Engineer: Which surface of the target does the binder cover?

Analyst: A patch of ribosome-binding factor A from Rhodovulum where helices lie beside strands and loops, mixing hydrophobic and charged side chains. Nothing here has been assayed: the structures and all effects on binding are a model's predictions.

Engineer: The target sequence, possibly one domain of the protein, is: MENIAKAIEEVVRDRFADVRIVRVDVEEGQDHDGDQVFFVRVVFDSEIKDLDAAKLSGITRHLRSRLFDLGDERFPYTRFISQADFEGEAA

The starting design, an 84-residue minibinder, is: SPEVVRAVRRQIRSLKGQAEDLGFDEFFHRAQNLEKFIEKNRKPLDEASGSGDLAERFLLLLEALAPVYFSAAARNPDFRRRNQ

Predicted starting complex, target first:
Amino acid sequence: MENIAKAIEEVVRDRFADVRIVRVDVEEGQDHDGDQVFFVRVVFDSEIKDLDAAKLSGITRHLRSRLFDLGDERFPYTRFISQADFEGEAA
Amino acid sequence: SPEVVRAVRRQIRSLKGQAEDLGFDEFFHRAQNLEKFIEKNRKPLDEASGSGDLAERFLLLLEALAPVYFSAAARNPDFRRRNQ
Repeated sequence: MENIAKAIEEVVRDRFADVRIVRVDVEEGQDHDGDQVFFVRVVFDSEIKDLDAAKLSGITRHLRSRLFDLGDERFPYTRFISQADFEGEAA
Repeated sequence: SPEVVRAVRRQIRSLKGQAEDLGFDEFFHRAQNLEKFIEKNRKPLDEASGSGDLAERFLLLLEALAPVYFSAAARNPDFRRRNQ
């Protein structure tokens, strides 16, 4: 799990090198259909308009490619949350 | 095949979640409608879907189109005004 979470974080930080990424959280779980997946939460410290639309829509493909290289076929649902919103949710 | 349809549904859900998080309302609603259509037609789509190669090509097309909607919805004020 640690190796996978590190690999996911590396992909995210590489794709969004022009954005301040505060942290990348990875959790295992099941999706709506019961399939084993990853839930990836990217916490960023920028405005939403600063996120590149092509990089946003393509991040799943890059993550899946890296996970496949590690022998993992679980789908990485990736969500983005601002640092302010994240601190409001976290205790 | 059922695997093909599941892969398509996962990508649609992923893009929908990103659209919801970022306020891309038009894309969110279009993705939600497509998701509902696929669920209602799951059995025929499972039976009609062929190889995984076709699914991969379709998923790449969806991924290529999403940035067009994300950019237009977020950055074009004229985009919201059409029915007044």

Each candidate is compared with the reference, the best design so far. What happens with Arg6→Gln and Leu22→Lys together, in the binder's first helix?

Analyst: The candidate underperforms in silico. It removes a positive charge at one site and puts one in place of a hydrophobic side chain at another. Neither it nor the starting design has a reliable placement on the target, so contacts cannot assign the blame.

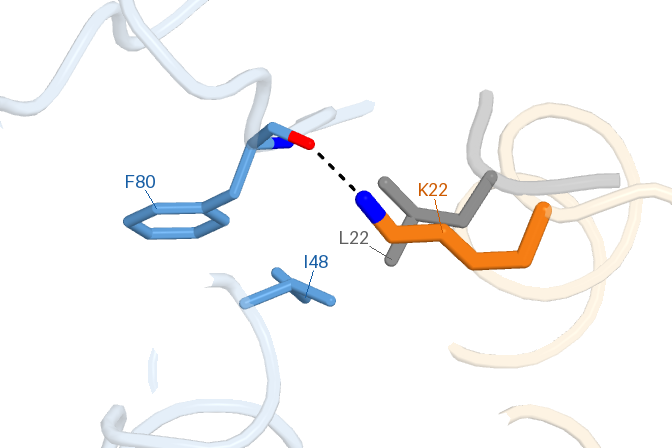
Leu22→Lys near target Ile48 and Phe80, with the old binder overlaid on the new pose; old side chains are gray, new ones orange and target residues blue. Here and below, any dashes link polar atoms that lie close in one sampled model; a bond that most other predictions lack is treated as absent in the text.

Engineer: And Asp21→Trp, in the same helix?

Analyst: It underperforms the reference in silico. A small acid becomes a bulky aromatic, but the binding mode stays too uncertain to say whether charge or size matters.

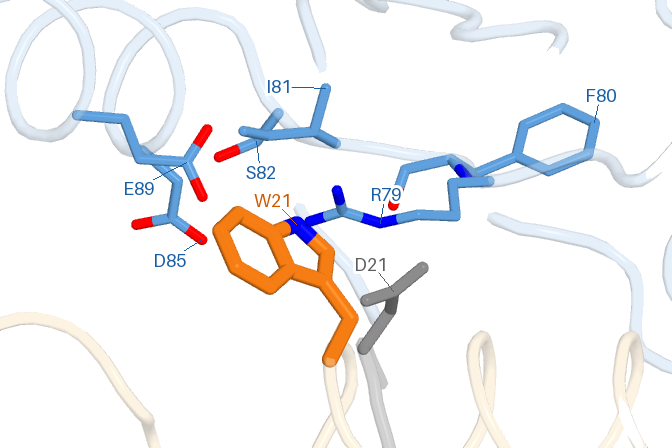
Asp21→Trp, with target residues including Arg79, Phe80 and Ile81.

Engineer: What about Asp21→Leu?

Analyst: In silico, this underperforms too, again without a trustworthy pose. Leucine is much smaller than tryptophan, which suggests that the lost acid may matter more than the added bulk.

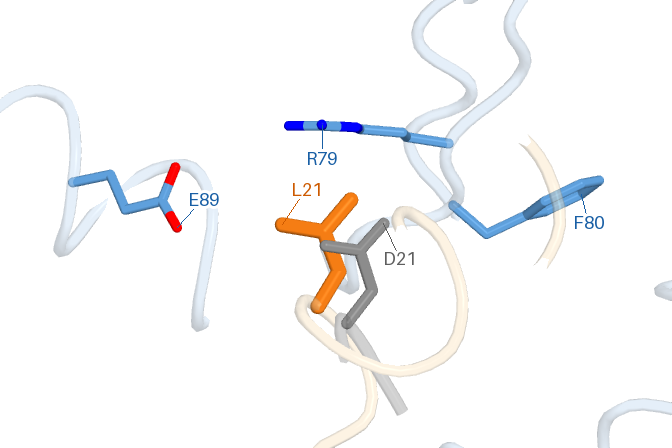
Asp21→Leu, with target Arg79, Phe80 and Glu89.

Engineer: How does Arg10→Asn fare, earlier in that helix?

Analyst: It is about level in silico and is not kept. A long, charged side chain becomes short and neutral, with the docking still unresolved.

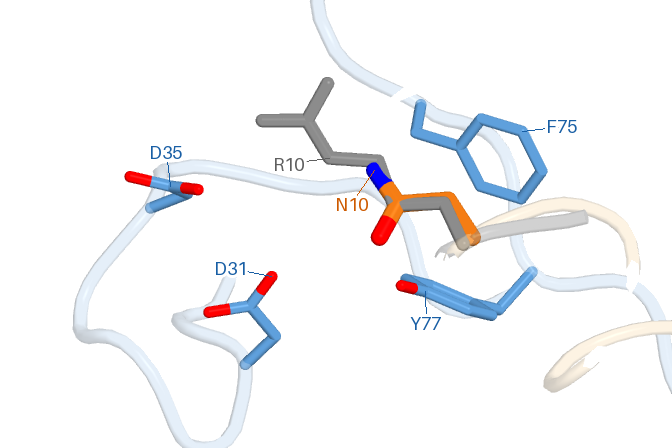
Arg10→Asn, with target Asp31, Asp35, Phe75 and Tyr77.

Engineer: Gln18→Tyr, also in the first helix?

Analyst: That replacement underperforms in silico. A flexible amide gives way to a rigid ring, though no dependable contacts explain the decline.

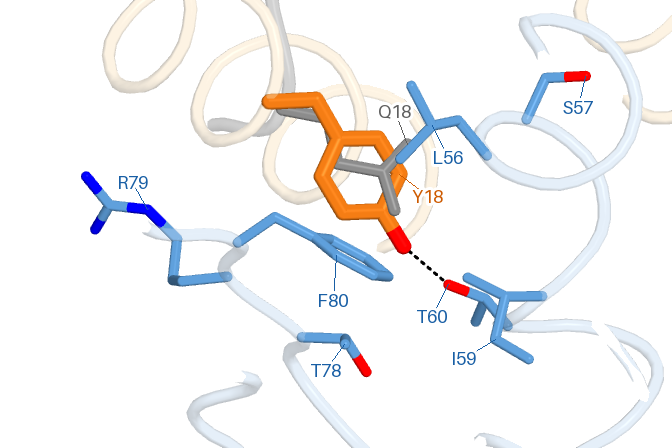
Gln18→Tyr, with target residues including Leu56, Thr78 and Phe80.

Engineer: What does Ala66→Ser do in the binder's third helix?

Analyst: It roughly ties the reference in silico and is dropped. The added hydroxyl leaves the binder's position undetermined.

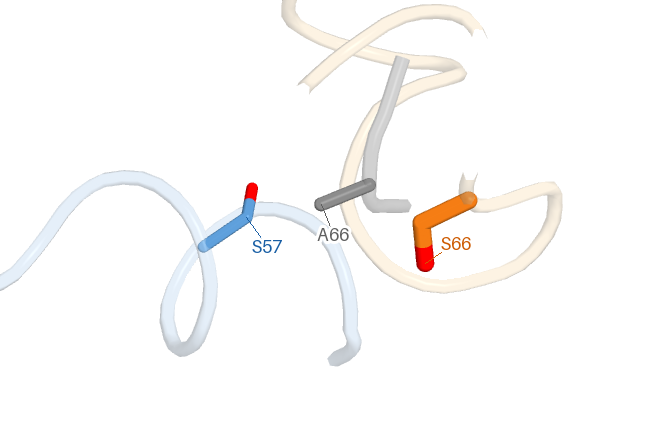
Ala66→Ser, with target Ser57.

Engineer: And Phe24→Met, in the loop after the first helix?

Analyst: The candidate underperforms in silico. Methionine preserves hydrophobicity but gives up the flat ring. Shape may count here, though neither pose is firm enough to show how.

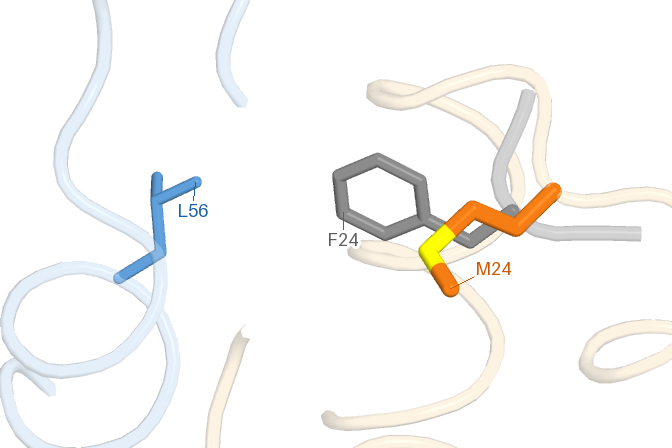
Phe24→Met, with target Leu56.

Engineer: Arg75→Gln, in the third helix?

Analyst: In silico it performs about the same, so the starting design remains the reference. The arginine's contacts are uncertain, and the glutamine finds no consistent partner on the target.

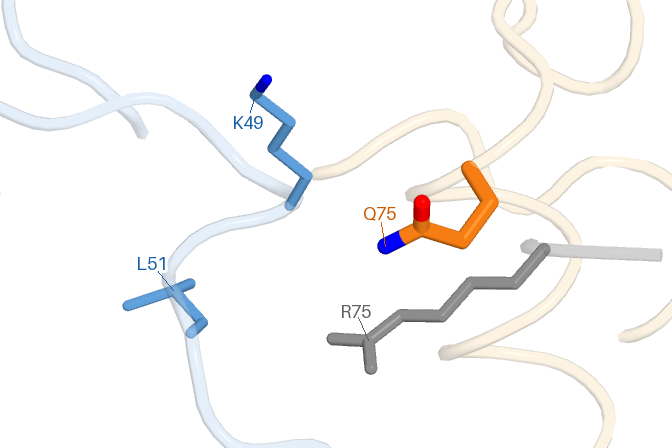
Arg75→Gln, with target Lys49 and Leu51.

Engineer: What about its neighbour, Ala74→Ile?

Analyst: This outperforms in silico and becomes the reference. Where the alanine version has no settled pose, isoleucine rests against the target's Ile48, Lys49, Leu51 and Ala53. The larger branched side chain probably fills this mostly hydrophobic patch as a methyl group cannot, helping to locate the binder.

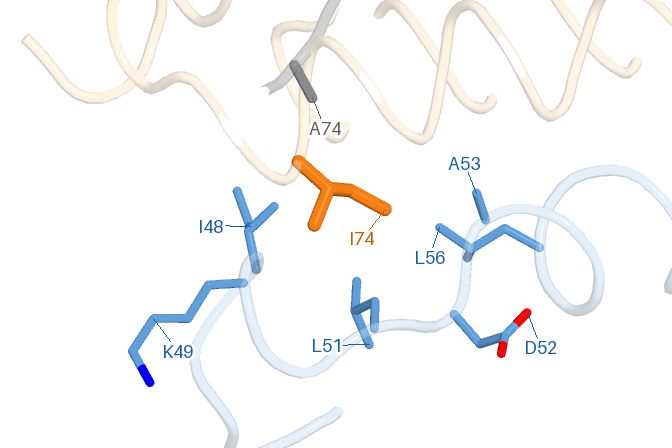
Ala74→Ile, with target residues including Ile48, Lys49, Leu51 and Ala53.

Engineer: With Ile74 in place, how does Arg6→Lys compare?

Analyst: It holds about even in silico and is not adopted. Both side chains form a salt bridge with the target's Asp35, so either positive group appears to serve.

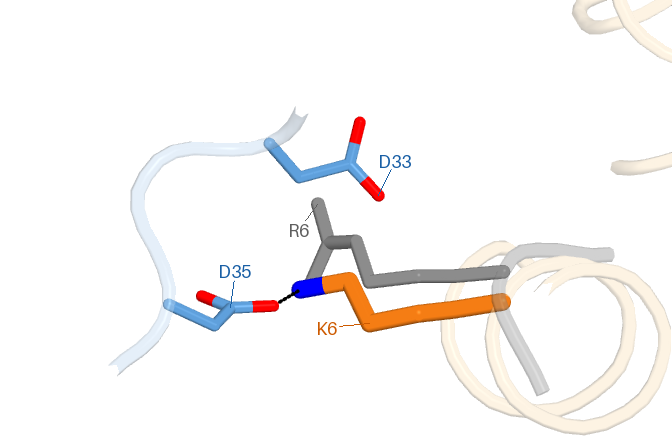
Arg6→Lys, with target Asp33 and Asp35.

Engineer: And Arg80→His, in the binder's C-terminal loop?

Analyst: It underperforms in silico. Arginine lies against the target's Ile48, while the shorter histidine makes no lasting contact. Binder Leu22 picks up Ile48, but binder Ile74 loses both Ile48 and Leu51, and binder Asp21 leaves the target's Ile81. Arginine's reach may help keep this end of the interface seated.

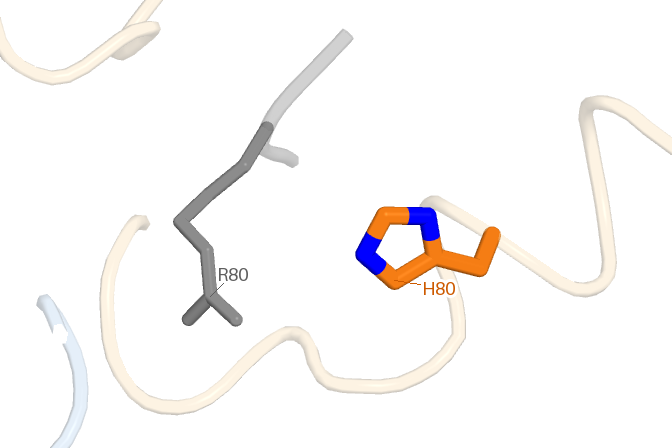
Arg80→His, with the old binder overlaid on the new pose and no target residue near enough to draw.

Engineer: What if Arg6→Lys comes with Arg9→Glu, a helical turn away?

Analyst: The pair is about level in silico, and neither is kept. Lys6 retains the bridge to target Asp35. Position 9 trades a salt bridge with target Asp33 for a like charge beside it, while binder Gln11 gains a hydrogen bond to target Thr60. That gain may offset the repulsion, or this charge pair may simply contribute little.

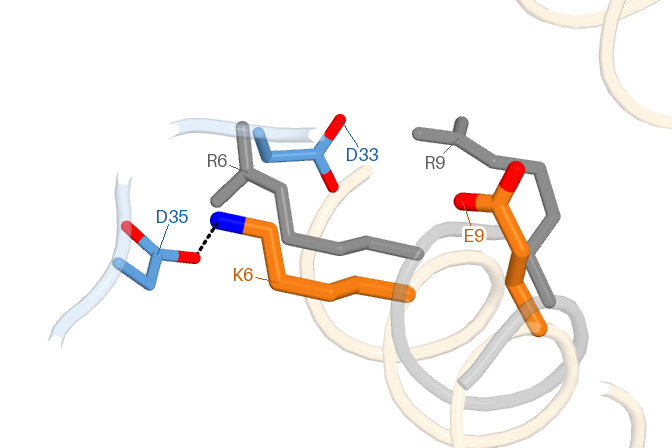
Arg6→Lys and Arg9→Glu, with target Asp33 and Asp35.

Engineer: Ser14→Asn, midway along the first helix?

Analyst: The candidate outperforms in silico and takes over as the reference. Asparagine keeps serine's contacts with the target's Phe75 and Tyr77 and adds a hydrogen bond to the backbone of target Thr78. Binder Gln11 also bonds to target Thr60. The longer amide plausibly reaches a strand backbone that serine's hydroxyl cannot.

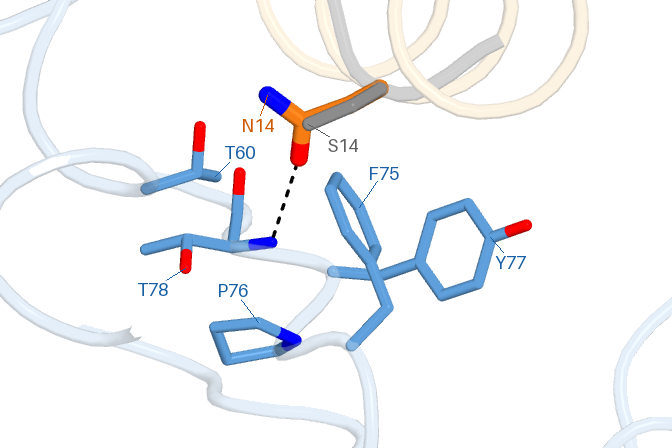
Ser14→Asn, with target residues including Thr60, Phe75, Tyr77 and Thr78.

Engineer: How about Asp21→Tyr together with Arg80→Pro?

Analyst: Together they underperform in silico. Tyrosine still touches the target's Arg79 and Ile81 but forfeits aspartate's salt bridge to Arg79. Proline gives up arginine's contact with target Ile48. Binder Gln18 also loses target Phe80 and its bond to the Thr78 backbone. New contacts, binder Leu22 with target Ile48 and binder Arg81 with target Asp85, apparently do not compensate. Either replacement could be responsible, although every uncharged substitute tried for Asp21 appears in a poorer candidate.

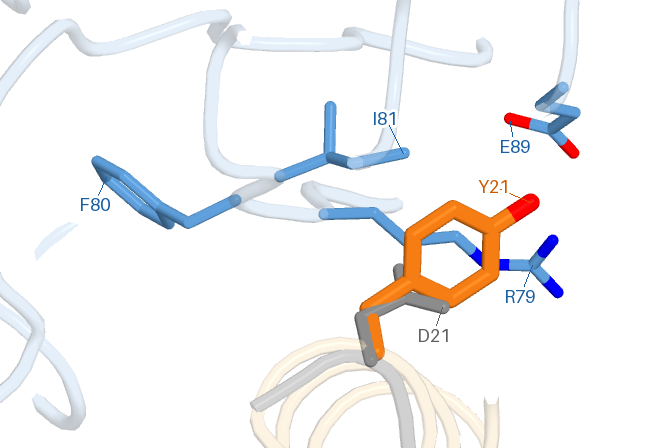
Asp21→Tyr, with target Arg79, Phe80, Ile81 and Glu89.

Engineer: What does Ile74→Glu do?

Analyst: In silico, it underperforms the reference. Glutamate holds none of isoleucine's contacts with target Ile48, Lys49, Leu51 and Ala53. The binder's first helix suffers as well: Gln18 loses its bond to the backbone of target Leu56, Asp21 leaves target Ile81, and Leu22 leaves target Phe44. Despite the lysine, this patch seems to prefer a hydrocarbon to an acid.

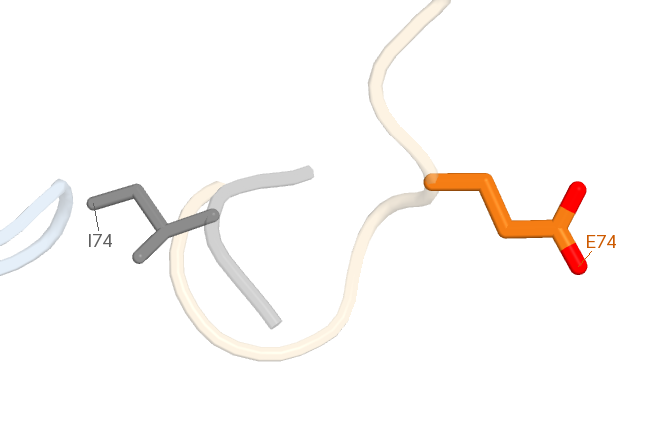
Ile74→Glu, with the old binder overlaid on the new pose and no target residue near enough to draw.

Engineer: And Leu59→Met with Pro67→Glu, both in the third helix?

Analyst: This candidate outperforms by a wide margin in silico and is the new reference. Methionine reaches the target's Arg64, whereas leucine has no regular partner. Glutamate sits against target Ala53 and Ala54, just as proline does, but restores a backbone NH and may make the helix more regular.

Elsewhere, binder Glu56 gains a salt bridge to target Arg64, Asn14 bonds to target Thr60, and Arg6 bonds to the backbone of target Asp33. Binder Gln11 loses Thr60, Leu22 loses target Phe80, and Ile74 loses target Ile48. The binder seems to reseat, and neither replacement can be credited alone.

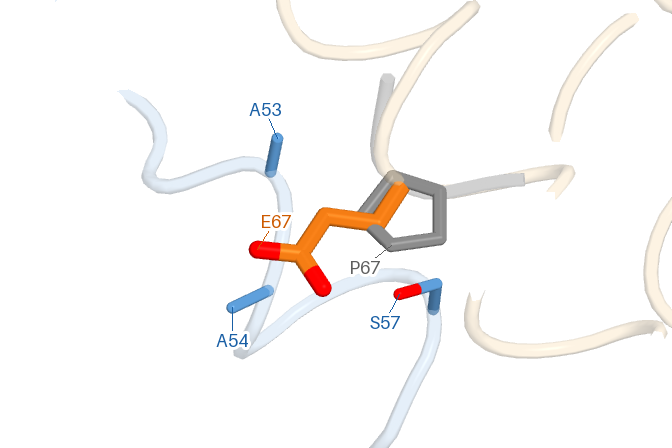
Pro67→Glu, with target Ala53, Ala54 and Ser57.

Engineer: What about Phe24→His, in the loop?

Analyst: It underperforms heavily in silico. Phenylalanine leans on the target's Ile48, and the smaller, more polar histidine lets go. Binder Asp21 gains contact with target Phe80, including a backbone hydrogen bond. However, binder Leu22 loses target Phe44, Leu15 loses target Ser57, and Arg6 loses its bond to the Asp33 backbone. Since methionine also fares worse, the site probably needs both hydrophobicity and a ring.

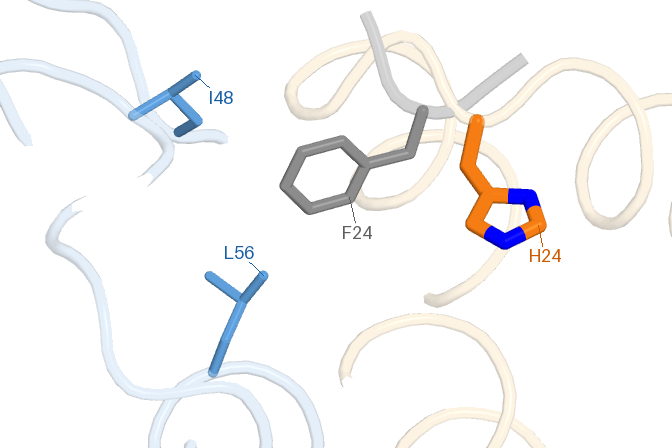
Phe24→His, with target Ile48 and Leu56.

Engineer: Which design is best overall?

Analyst: The one carrying Ser14→Asn, Leu59→Met, Pro67→Glu and Ala74→Ile. It far outperforms the start in silico, and its interface is predicted with confidence. Its sequence is: SPEVVRAVRRQIRNLKGQAEDLGFDEFFHRAQNLEKFIEKNRKPLDEASGSGDLAERFMLLLEALAEVYFSAAIRNPDFRRRNQ

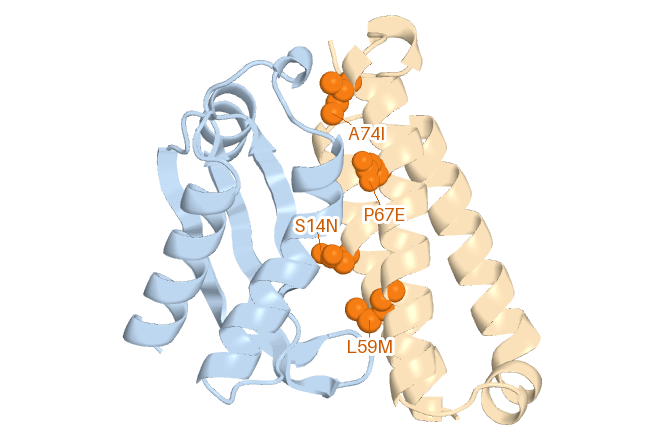
The final complex, with the target pale blue, the binder pale orange and side chains that differ from the start as orange spheres.

Engineer: So what does this target want from a binder?

Analyst: The predictions favor hydrophobic cover over the target's Phe44, Ile48, Leu51, Ala53 and Leu56. The binder supplies it with Leu22, the Phe24 ring, Phe70 and the branched Ile74, while the long Arg80 also reaches Ile48.

Along the target's strands, they favor an amide at binder position 14, bonding to Thr60 and the Thr78 backbone, and an acid at 21, facing Arg79. Positive residues at binder positions 6, 9 and 10 meet the target's Asp33 and Asp35, though lysine serves at 6 and the charge at 9 seems dispensable. In the binder's third helix, Met59 and Glu67 are favored as a pair, with Glu56 and Glu63 bridging to the target's Arg64 and Arg61.

On the binder, the predictions argue against an acid at 74, histidine or methionine at 24, histidine at 80, tyrosine at 18, and hydrophobic replacements for the acid at 21.